# An antibody Fv against a Deinococci response regulator transcription factor

Target sequence: MAKKILIADDHALFRIGIRYALNAKKFNVVAEAATGYEAINLALLEQPDLAILDIKMPELDGIAACKEILKYSPNTLIIMLTTFEEPAILLAAKKAGAKACLSKETEIDVLVKKLEDILKYPNYSWFPNIEVPELTNRESQVLKLLVDGLSNKEIAKELSLSPETVKDYLQNIYQKLGVSDRHAASKKSRELGLLMFA

Starting Fv, numbered sequentially along each chain: VH: EVQLVESGGSVVQPGRALRLSCAASGIIFRLSLFYWVRQAPGKGLEWLGVILGLSDLKYYADSVKGRFTISRDNSKNTLYLQMNSLRIEDTAVYYCAKQEFKAGLSRKKTFVWGQGTTVTVSS VL: QSVLTQPRSVSGSPGQSVTISCTGTSSIDISRTYVSWYQQHPGKAPKFMIYDVSKRPSGVPDRFSGSKSGNTASLIISGLQAEDEADYYCSSHPSNSPRVFGGGTQLTVL

Backbone model:
Amino acid sequence: MAKKILIADDHALFRIGIRYALNAKKFNVVAEAATGYEAINLALLEQPDLAILDIKMPELDGIAACKEILKYSPNTLIIMLTTFEEPAILLAAKKAGAKACLSKETEIDVLVKKLEDILKYPNYSWFPNIEVPELTNRESQVLKLLVDGLSNKEIAKELSLSPETVKDYLQNIYQKLGVSDRHAASKKSRELGLLMFA
Amino acid sequence: EVQLVESGGSVVQPGRALRLSCAASGIIFRLSLFYWVRQAPGKGLEWLGVILGLSDLKYYADSVKGRFTISRDNSKNTLYLQMNSLRIEDTAVYYCAKQEFKAGLSRKKTFVWGQGTTVTVSS
Amino acid sequence: QSVLTQPRSVSGSPGQSVTISCTGTSSIDISRTYVSWYQQHPGKAPKFMIYDVSKRPSGVPDRFSGSKSGNTASLIISGLQAEDEADYYCSSHPSNSPRVFGGGTQLTVL
């Protein structure tokens, strides 16, 4: 039988184009979702072999949807699509259980070959090596407030820390990011995608 | 045969709390998306939030985030809206709604509304 | 709260066609997303009329149709009947904002 595919993307024309191309290539697109919530619901109903999820969707992003789909359809192999290639986004998709992450600019023939490869080797991870500094939960909180423009004193107040403790966190963050000041830390965090889903 | 029945609407003072219920019958509760929607007198419809019948993931509109909580009891096929710190502008008819897809026809969907329950917040 | 733009009111005579528009704003882009339409008679709950831009649920007459061009969706009601007098709301899940309704359109049958 043809493999069952769920497609989730908030762009109607993109979904229509993908559906026709995949059906022509001996896949069976059994479900289309316009939102992450619909994607989860349809995955529960259809138990697809493959799901192609857009990462950036309003209300519920594709990474959150991926985690939830795998709870209720654990045999579904998930491929993420994105216009974003920042390392932290790719790492989040990998940790959520996706098998691959491709650009939305990917040509259909390349997508079809990737789907075939994933089906043939379902236990293989198709992610590249991903190098992202590992921040603790507290370091991530401090970094978010720094990027939002708060001073060390304001961050300390917000997190119920001393200003000296905030300074120590910032030095660890700078070292992990390979930077030397707040402006460079803010720029580097955006380049890596560290706060995209915060 | 699918029916949604809201209950629990009443007249309350500002600052009080109220819990609305939405009883579902004749449906597969676990395979549905559930919404709360409100309509202030003489005004349009406003989405408040969504919950899945199986998953605990929830979304809340900014207007109610932090004050309202959506929950469900699958053993009773009942959806709940807990409203805390009520304000005069929360005066509205509150609807629950259900979205589901038909089995084997994933592109066909239904969207069914309850009859609504009225909440009036006044001093 | 952001809303999709609908005309406040439209009117038509029995047997005629009317069109109700639903347009995204500069901050609400629906050009690539699906749109649904709801009918609401006074004192009643809304009723699901159109989904995925142009699809009719079971039980909705084929004189109700939908389309979308760019950032504007349209509900077209042909063969207008007295019972079509109601408020009509569009809704979408825009690319750059959460799920929203339109402001609503009051249809009067003359």
């Amino acid at each position: 039988m043809a493999k069952k595919i769920l497609i989730a993307d908030d762009h109607a024309l993109f979904r229509i184009g993908i559906r026709y191309a995949l059906n022509a290539k001996k896949f069976n697109v059994v479900a289309e979702a316009a939102t992450g919530y619909e994607a989860i619901n349809l995955a529960l109903l259809e138990q697809p072999d493959l799901a192609i999820l857009d990462i950036k969707m309003p209300e519920l992003d594709g990474i959150a949807a991926c985690k939830e789909i795998l709870k209720y359809s654990p045999n579904t192999l998930i491929i993420m699509l994105t216009t974003f290639e920042e390392p932290a986004i790719l790492l989040a998709a990998k940790k959520a259980g996706a098998k691959a992450c491709l650009s939305k600019e990917t040509e259909i023939d390349v997508l079809v070959k990737k789907l075939e490869d994933i089906l043939k080797y379902p236990n293989y991870s198709w992610f590249p090596n991903i190098e992202v500094p590992e921040l603790t939960n507290r370091e991530s909180q401090v970094l978010k407030l720094l990027v939002d423009g708060l001073s060390n004193k304001e961050i300390a107040k917000e997190l119920s820390l001393s200003p000296e403790t905030v300074k120590d966190y910032l030095q660890n963050i700078y070292q992990k990011l390979g930077v030397s000041d707040r402006h460079a830390a803010s720029k580097k965090s955006r380049e890596l995608g560290l706060l995209m889903f915060a | 045969e699918v029916q949604l029945v809201e209950s629990g609407g009443s007249v309350v003072q500002p600052g009080r709390a109220l819990r609305l219920s939405c009883a579902a019958s004749g449906i597969i509760f676990r395979l549905s998306l559930f919404y709360w929607v409100r309509q202030a007198p003489g005004k349009g419809l406003e989405w408040l939030g969504v919950i899945l019948g199986l998953s605990d993931l929830k979304y809340y509109a900014d207007s109610v985030k932090g004050r309202f909580t959506i929950s469900r009891d699958n053993s009773k096929n009942t959806l709940y809206l807990q409203m805390n710190s009520l304000r005069i502008e929360d005066t509205a008819v509150y609807y629950c709604a259900k979205q589901e897809f038909k089995a084997g026809l994933s592109r066909k969907k239904t969207f069914v509304w309850g009859q609504g329950t009225t909440v009036t917040v006044s001093s | 709260q952001s809303v999709l733009t609908q005309p406040r009111s439209v009117s038509g005579s029995p047997g005629q066609s009317v069109t109700i528009s639903c347009t995204g704003t500069s901050s609400i882009d629906i050009s690539r997303t699906y749109v649904s339409w709801y009918q609401q008679h006074p004192g009643k709950a809304p009723k699901f009329m159109i989904y995925d831009v142009s699809k009719r649920p079971s039980g909705v007459p084929d004189r109700f149709s939908g389309s979308k061009s760019g950032n504007t969706a349209s509900l077209i009601i042909s063969g207008l009947q007295a019972e079509d007098e109601a408020d009509y709301y569009c809704s979408s899940h825009p690319s750059n904002s959460p799920r929203v309704f339109g402001g609503g359109t009051q249809l009067t049958v003359l």

All structures and binding effects described here are computed, not measured.

## CDR-H2 and its partner loops

Trial 1. What do heavy L57->E, heavy S106->T and light S95->Y do to the starting design, our incumbent?

Result: They are predicted to destabilize the complex greatly, leaving no reliable pose. Heavy L57 rests against target L60 and E68, where a glutamate could be repelled. Neither serine has much target contact, though their swaps may also matter.

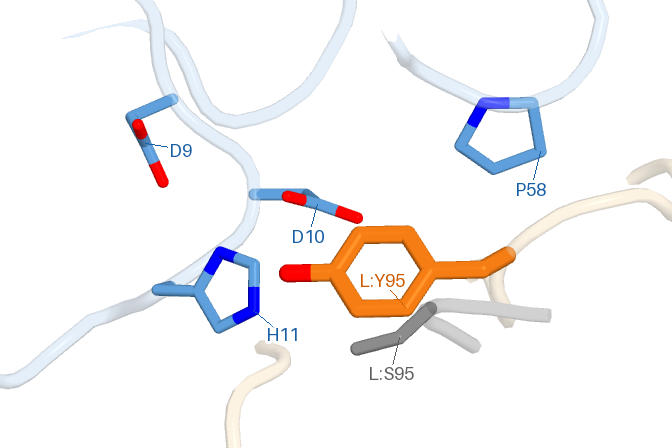
Light S95->Y near target D9, D10, H11 and P58, overlaid on the incumbent's pose, with the old side chain gray, the new one orange and target residues blue. These views use one predicted model apiece and draw its polar contacts as dashes; some don't hold up in repeat predictions, and the text doesn't count them.

Trial 2. How does the incumbent fare with heavy L52->F, heavy K109->L and light Y34->E?

Result: Binding is predicted to be severely impaired, and the docking is uncertain. Heavy L52 lies against target Y37 and I40, heavy K109 forms a salt bridge with target E38, and light Y34 touches target A12 and A34 while hydrogen-bonding to R15. Losing the charge pair or the tyrosine ring could be costly.

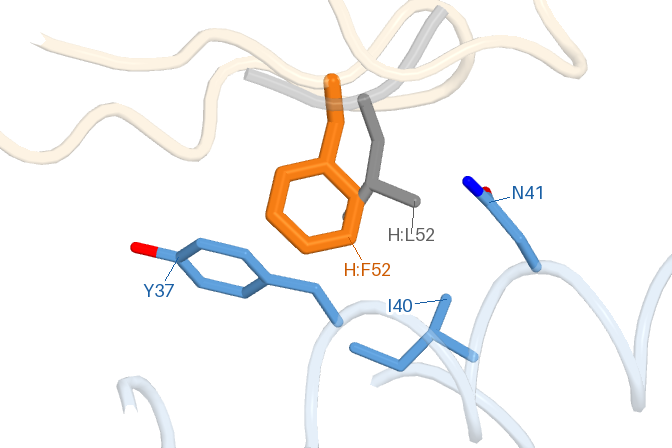
Heavy L52->F with target Y37, I40 and N41.

Trial 3. What happens with heavy L54->Y, S55->Y and D56->Y?

Result: The swaps are predicted to impair binding sharply, and no clear pose emerges. In the incumbent, heavy L54 meets target L44 and Y72, heavy S55 hydrogen-bonds to target E68, and heavy D56 only grazes it. Three consecutive rings may crowd this turn.

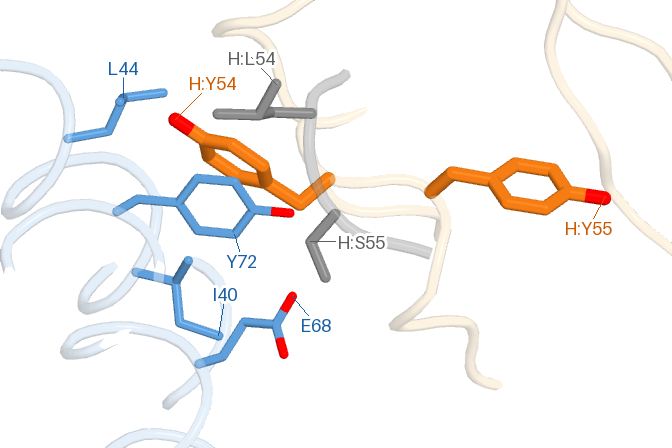
Heavy S55->Y and L54->Y, overlaid on the incumbent's pose, with target I40, L44, E68 and Y72.

## The target helix from Y37 to L45

Trial 4. What is the effect of heavy L31->R, heavy L52->D and light R32->I?

Result: The complex is predicted to be strongly destabilized, with no dependable placement. Heavy L31 covers target L44 and heavy L52 covers target Y37 and I40, so both swaps bring charge to largely nonpolar surfaces. Isoleucine also lacks the polar side chain that light R32 uses to hydrogen-bond to target H11.

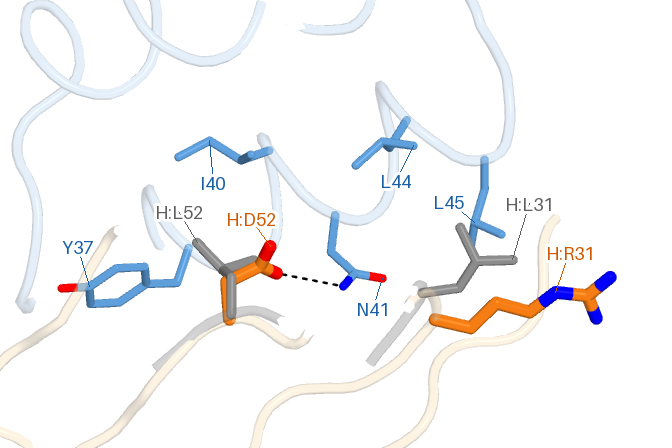
Heavy L31->R and L52->D with target Y37, I40, N41, L44 and L45.

Trial 5. What about heavy L31->E, heavy L52->R and light H93->L?

Result: This set is predicted to impair binding severely, leaving the pose unresolved. Reversing the charges of trial 4 brings no rescue, which suggests that burying either sign is costly here. Light H93, in CDR-L3, also gives up the ring that meets target T35, P58 and E59.

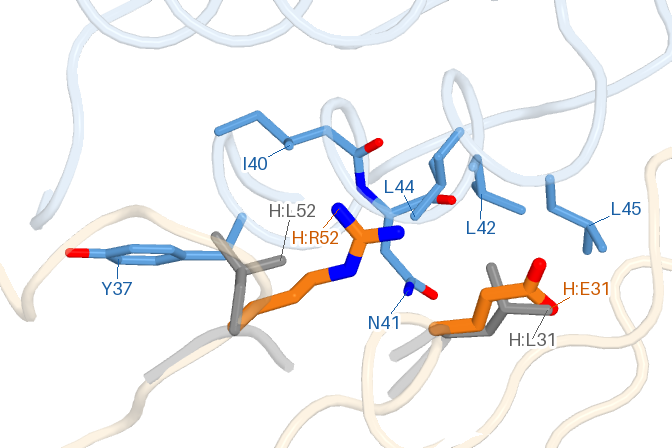
Heavy L52->R and L31->E, overlaid on the incumbent's pose, with target Y37, I40, N41, L44 and L45.

## CDR-H3 and the surrounding loops

Trial 6. Where do heavy L33->M, Y59->F and R107->L lead?

Result: They are predicted to destabilize the complex greatly, and the Fv cannot be placed with confidence. Heavy L33 touches target Y37 and E38, heavy Y59 touches target Y37 and E59, and heavy R107 lies against target E32. Removing that arginine should ease repulsion from target R15, but takes a positive charge away from an acidic neighbor. The contacts do not settle the cause.

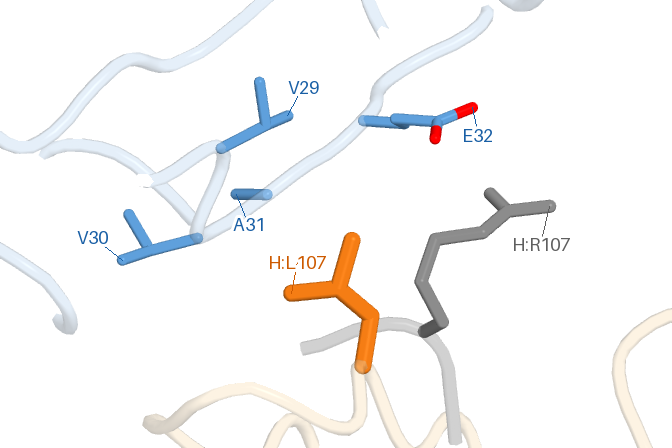
Heavy R107->L with target V29, V30, A31 and E32.

Trial 7. What follows from heavy F101->H, heavy S106->E and light R99->K?

Result: Predicted binding is badly impaired, with no trustworthy pose. Heavy F101 covers target E38 and L42, a job that the smaller, more polar histidine may do less well. Heavy S106 has no steady contact, but glutamate adds negative charge near an acidic surface. Light R99 only brushes target T35 and E59.

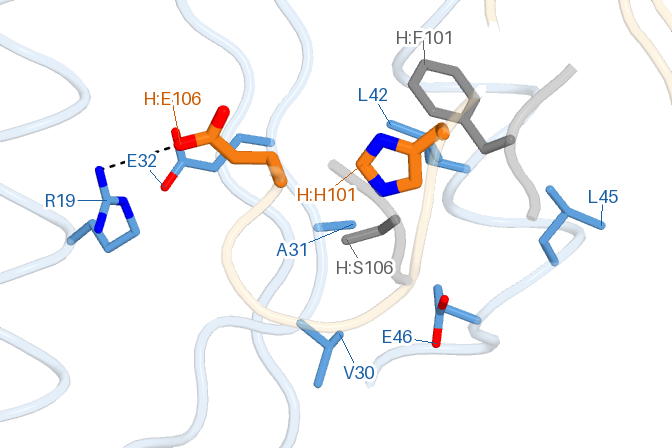
Heavy F101->H and S106->E with target V30, E32, L42 and E46.

Trial 8. How do heavy S55->G, heavy L105->G and light H93->Y compare with the incumbent?

Result: They are predicted to destabilize the complex strongly, and its arrangement is unclear. Heavy S55 loses the hydroxyl that bonds to target E68, and two new glycines may loosen the loops, although heavy L105 has no lasting target contact. Light position 93 keeps a ring, but its share in the outcome cannot be separated.

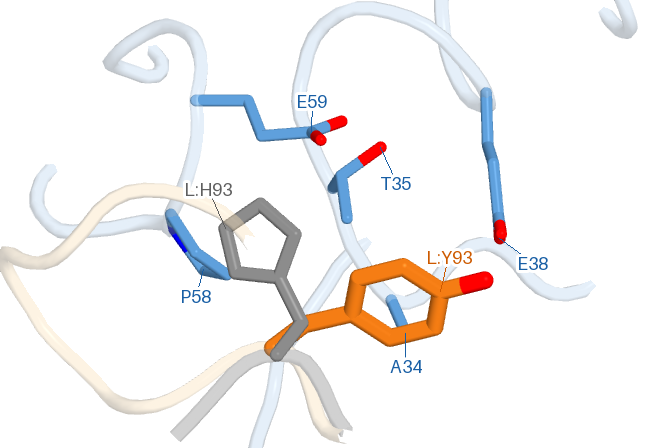
Light H93->Y with target A34, T35, E38, P58 and E59.

Trial 9. What do heavy Y59->P, F101->P and K109->R do?

Result: Together they are predicted to impair binding greatly, without a settled pose. Heavy Y59 bonds to target Y37 through its backbone, and heavy F101 rests on target E38 and L42. Prolines remove both aromatic rings and may distort the backbone. Arginine at heavy 109 retains the charge that pairs with target E38.

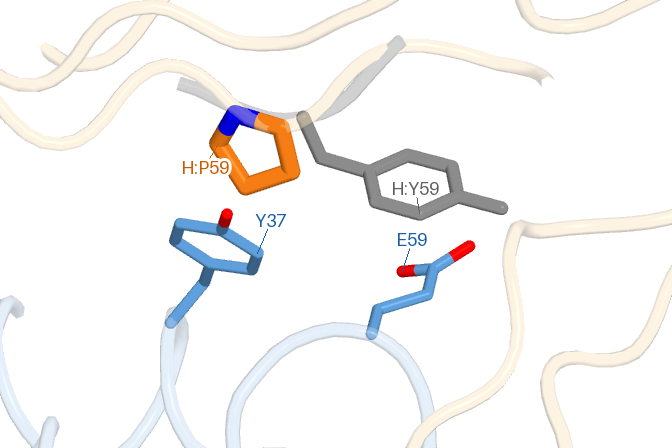
Heavy Y59->P, overlaid on the incumbent's pose, with target Y37 and E59.

## Around target Y37, E59 and E68

Trial 10. What comes of heavy L52->F, heavy S55->A and light S97->P?

Result: Predicted binding is essentially unchanged, so the incumbent stays. In a shifted pose, heavy F52 keeps target Y37 and I40 and adds N41, while heavy A55 keeps target Y72 but loses E68. Light P97 loses the serine's faint touch on target P58. Elsewhere, heavy L54 gains target L45 and heavy F101 leaves target L42, so gains and losses may cancel. Phenylalanine can evidently fit at heavy 52, which points toward the other swaps in trial 2.

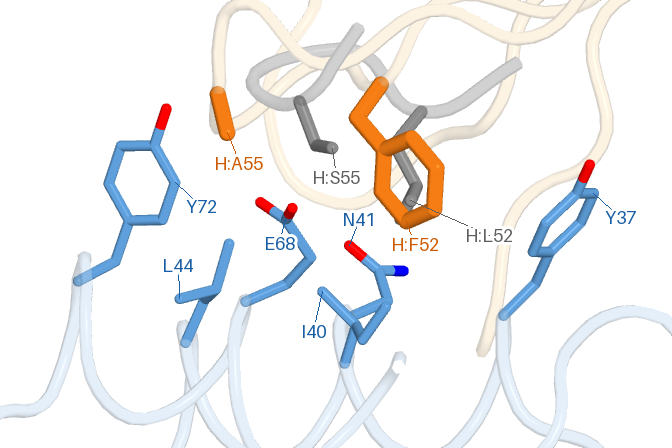
Heavy L52->F and S55->A with target Y37, I40, N41, E68 and Y72.

Trial 11. How does the incumbent respond to heavy Y59->D, heavy S106->G and light H93->Y?

Result: The swaps are predicted to stabilize the complex, and all three enter the new incumbent. Light Y93 meets target T35, P58 and E59 as histidine did, perhaps covering them more fully. Heavy G106 now grazes target V30, A31, E32 and L42, so glycine may let CDR-H3 approach more closely. Heavy D59 keeps only faint contact with target Y37 and E59. No single swap earns the credit, but the glycines of trial 8 now seem likelier culprits there than the tyrosine.

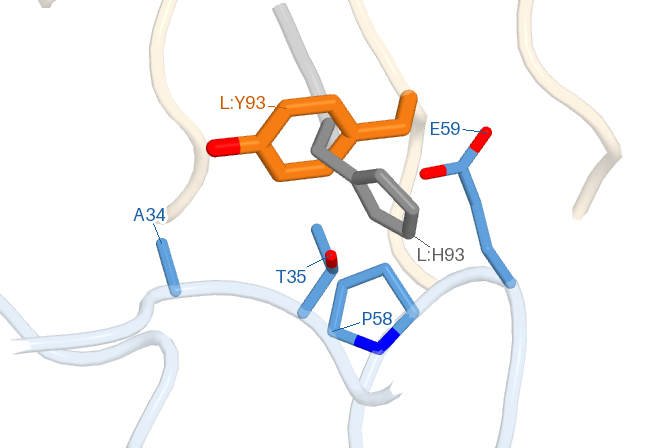
Light H93->Y with target A34, T35, P58 and E59.

Trial 12. What happens with heavy L31->F, L54->G and L57->I?

Result: This combination is predicted to improve binding and becomes the incumbent. Heavy F31 keeps the backbone hydrogen bond to target N41 and spans target L44 and L45, where leucine in the previous incumbent reaches only L45. Heavy I57 trades target L60 for Y37 and keeps E68. Heavy G54 largely gives up target L44 and Y72, while heavy D59 gains a hydrogen bond to target Y37. The larger ring and trimmed turn may complement each other.

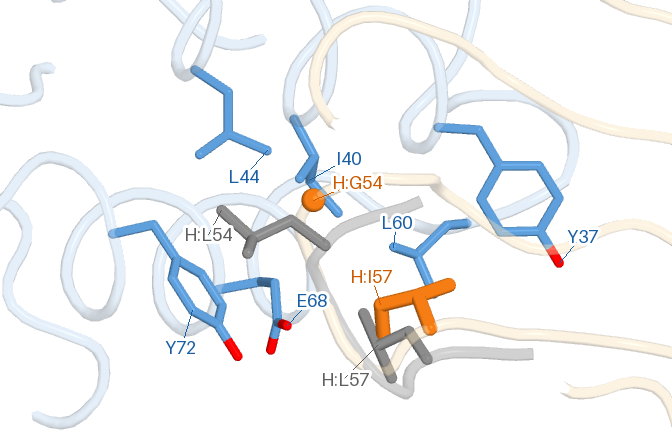
Heavy L57->I and L54->G with target Y37, L44, L60, E68 and Y72.

## Around target E38 and L42

Trial 13. What is the effect of heavy F31->E, L52->W and K109->E?

Result: The complex is predicted to be severely destabilized, with no credible docking. Glutamate replaces the ring on target L44 and L45, and tryptophan may be too large against target Y37 and I40. At heavy 109, the salt-bridge partner of target E38 becomes a like charge.

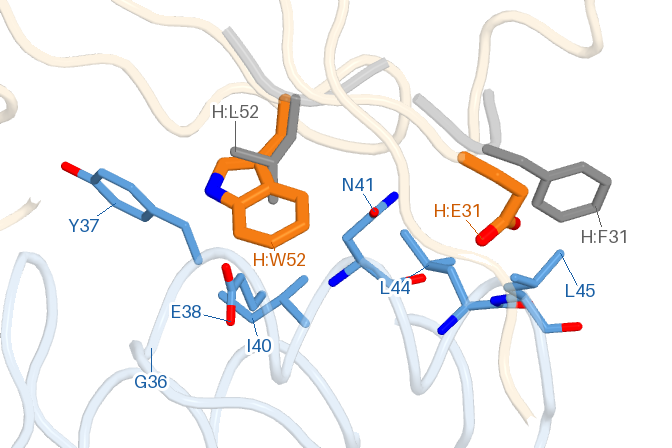
Heavy L52->W and F31->E, overlaid on the incumbent's pose, with target Y37, I40, N41, L44 and L45.

Trial 14. How do heavy I57->V, F101->L and K102->R fare?

Result: They are predicted to impair binding, and the incumbent stays. Heavy V57 still meets target Y37 and E68, and heavy L101 still meets target E38 and L42, but smaller side chains may fill these sites less well. The faint contact of heavy 102 moves from target L45 and E46 to L42. CDR-H3 also rearranges: the backbone bond to target V30 passes from heavy G106 to G104, which loses its bond to target E46.

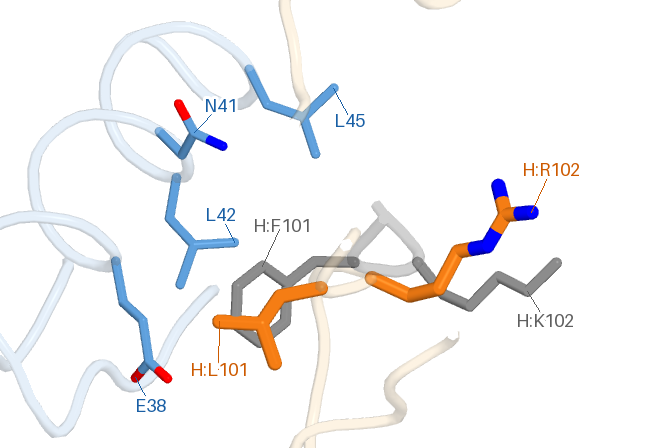
Heavy F101->L and K102->R with target E38, N41, L42 and L45.

## What the target wants

The best design comes from trial 12 and is predicted to bind far better than the start, with a confidently modelled interface. It carries heavy L31->F, L54->G, L57->I, Y59->D and S106->G, plus light H93->Y.

Its sequence: VH: EVQLVESGGSVVQPGRALRLSCAASGIIFRFSLFYWVRQAPGKGLEWLGVILGGSDIKDYADSVKGRFTISRDNSKNTLYLQMNSLRIEDTAVYYCAKQEFKAGLGRKKTFVWGQGTTVTVSS VL: QSVLTQPRSVSGSPGQSVTISCTGTSSIDISRTYVSWYQQHPGKAPKFMIYDVSKRPSGVPDRFSGSKSGNTASLIISGLQAEDEADYYCSSYPSNSPRVFGGGTQLTVL

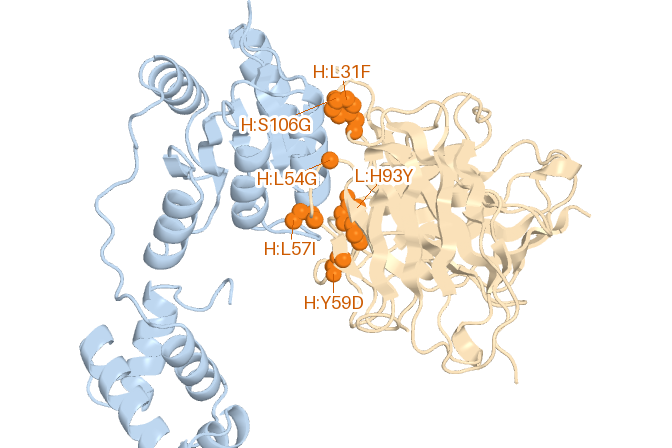
The whole final complex, with the target pale blue, the binder pale orange and side chains that differ from the start as orange spheres.

Every trial combines swaps, so preferences at single positions are inferences. The predictions favor nonpolar cover for the target helix from Y37 to L45: heavy V50, L52 and I57 around target Y37, heavy F31 on target L44 and L45, and heavy F101 on target L42. Glycine at heavy 54 and 106 appears compatible with a close fit.

Polar partners complete the modelled interface. Heavy K109 and R107 pair with target E38, and light R99 with target E59. Heavy S55 and D59 hydrogen-bond to target E68 and Y37 respectively, as do light R32 and Y34 to target H11 and R15. Light Y93 lays a ring over target T35 and P58.

The predictions argue against charge at heavy 31, 52 or 57, a run of bulky rings at heavy 54 to 56, prolines at heavy 59 and 101, and giving up heavy K109 or F101.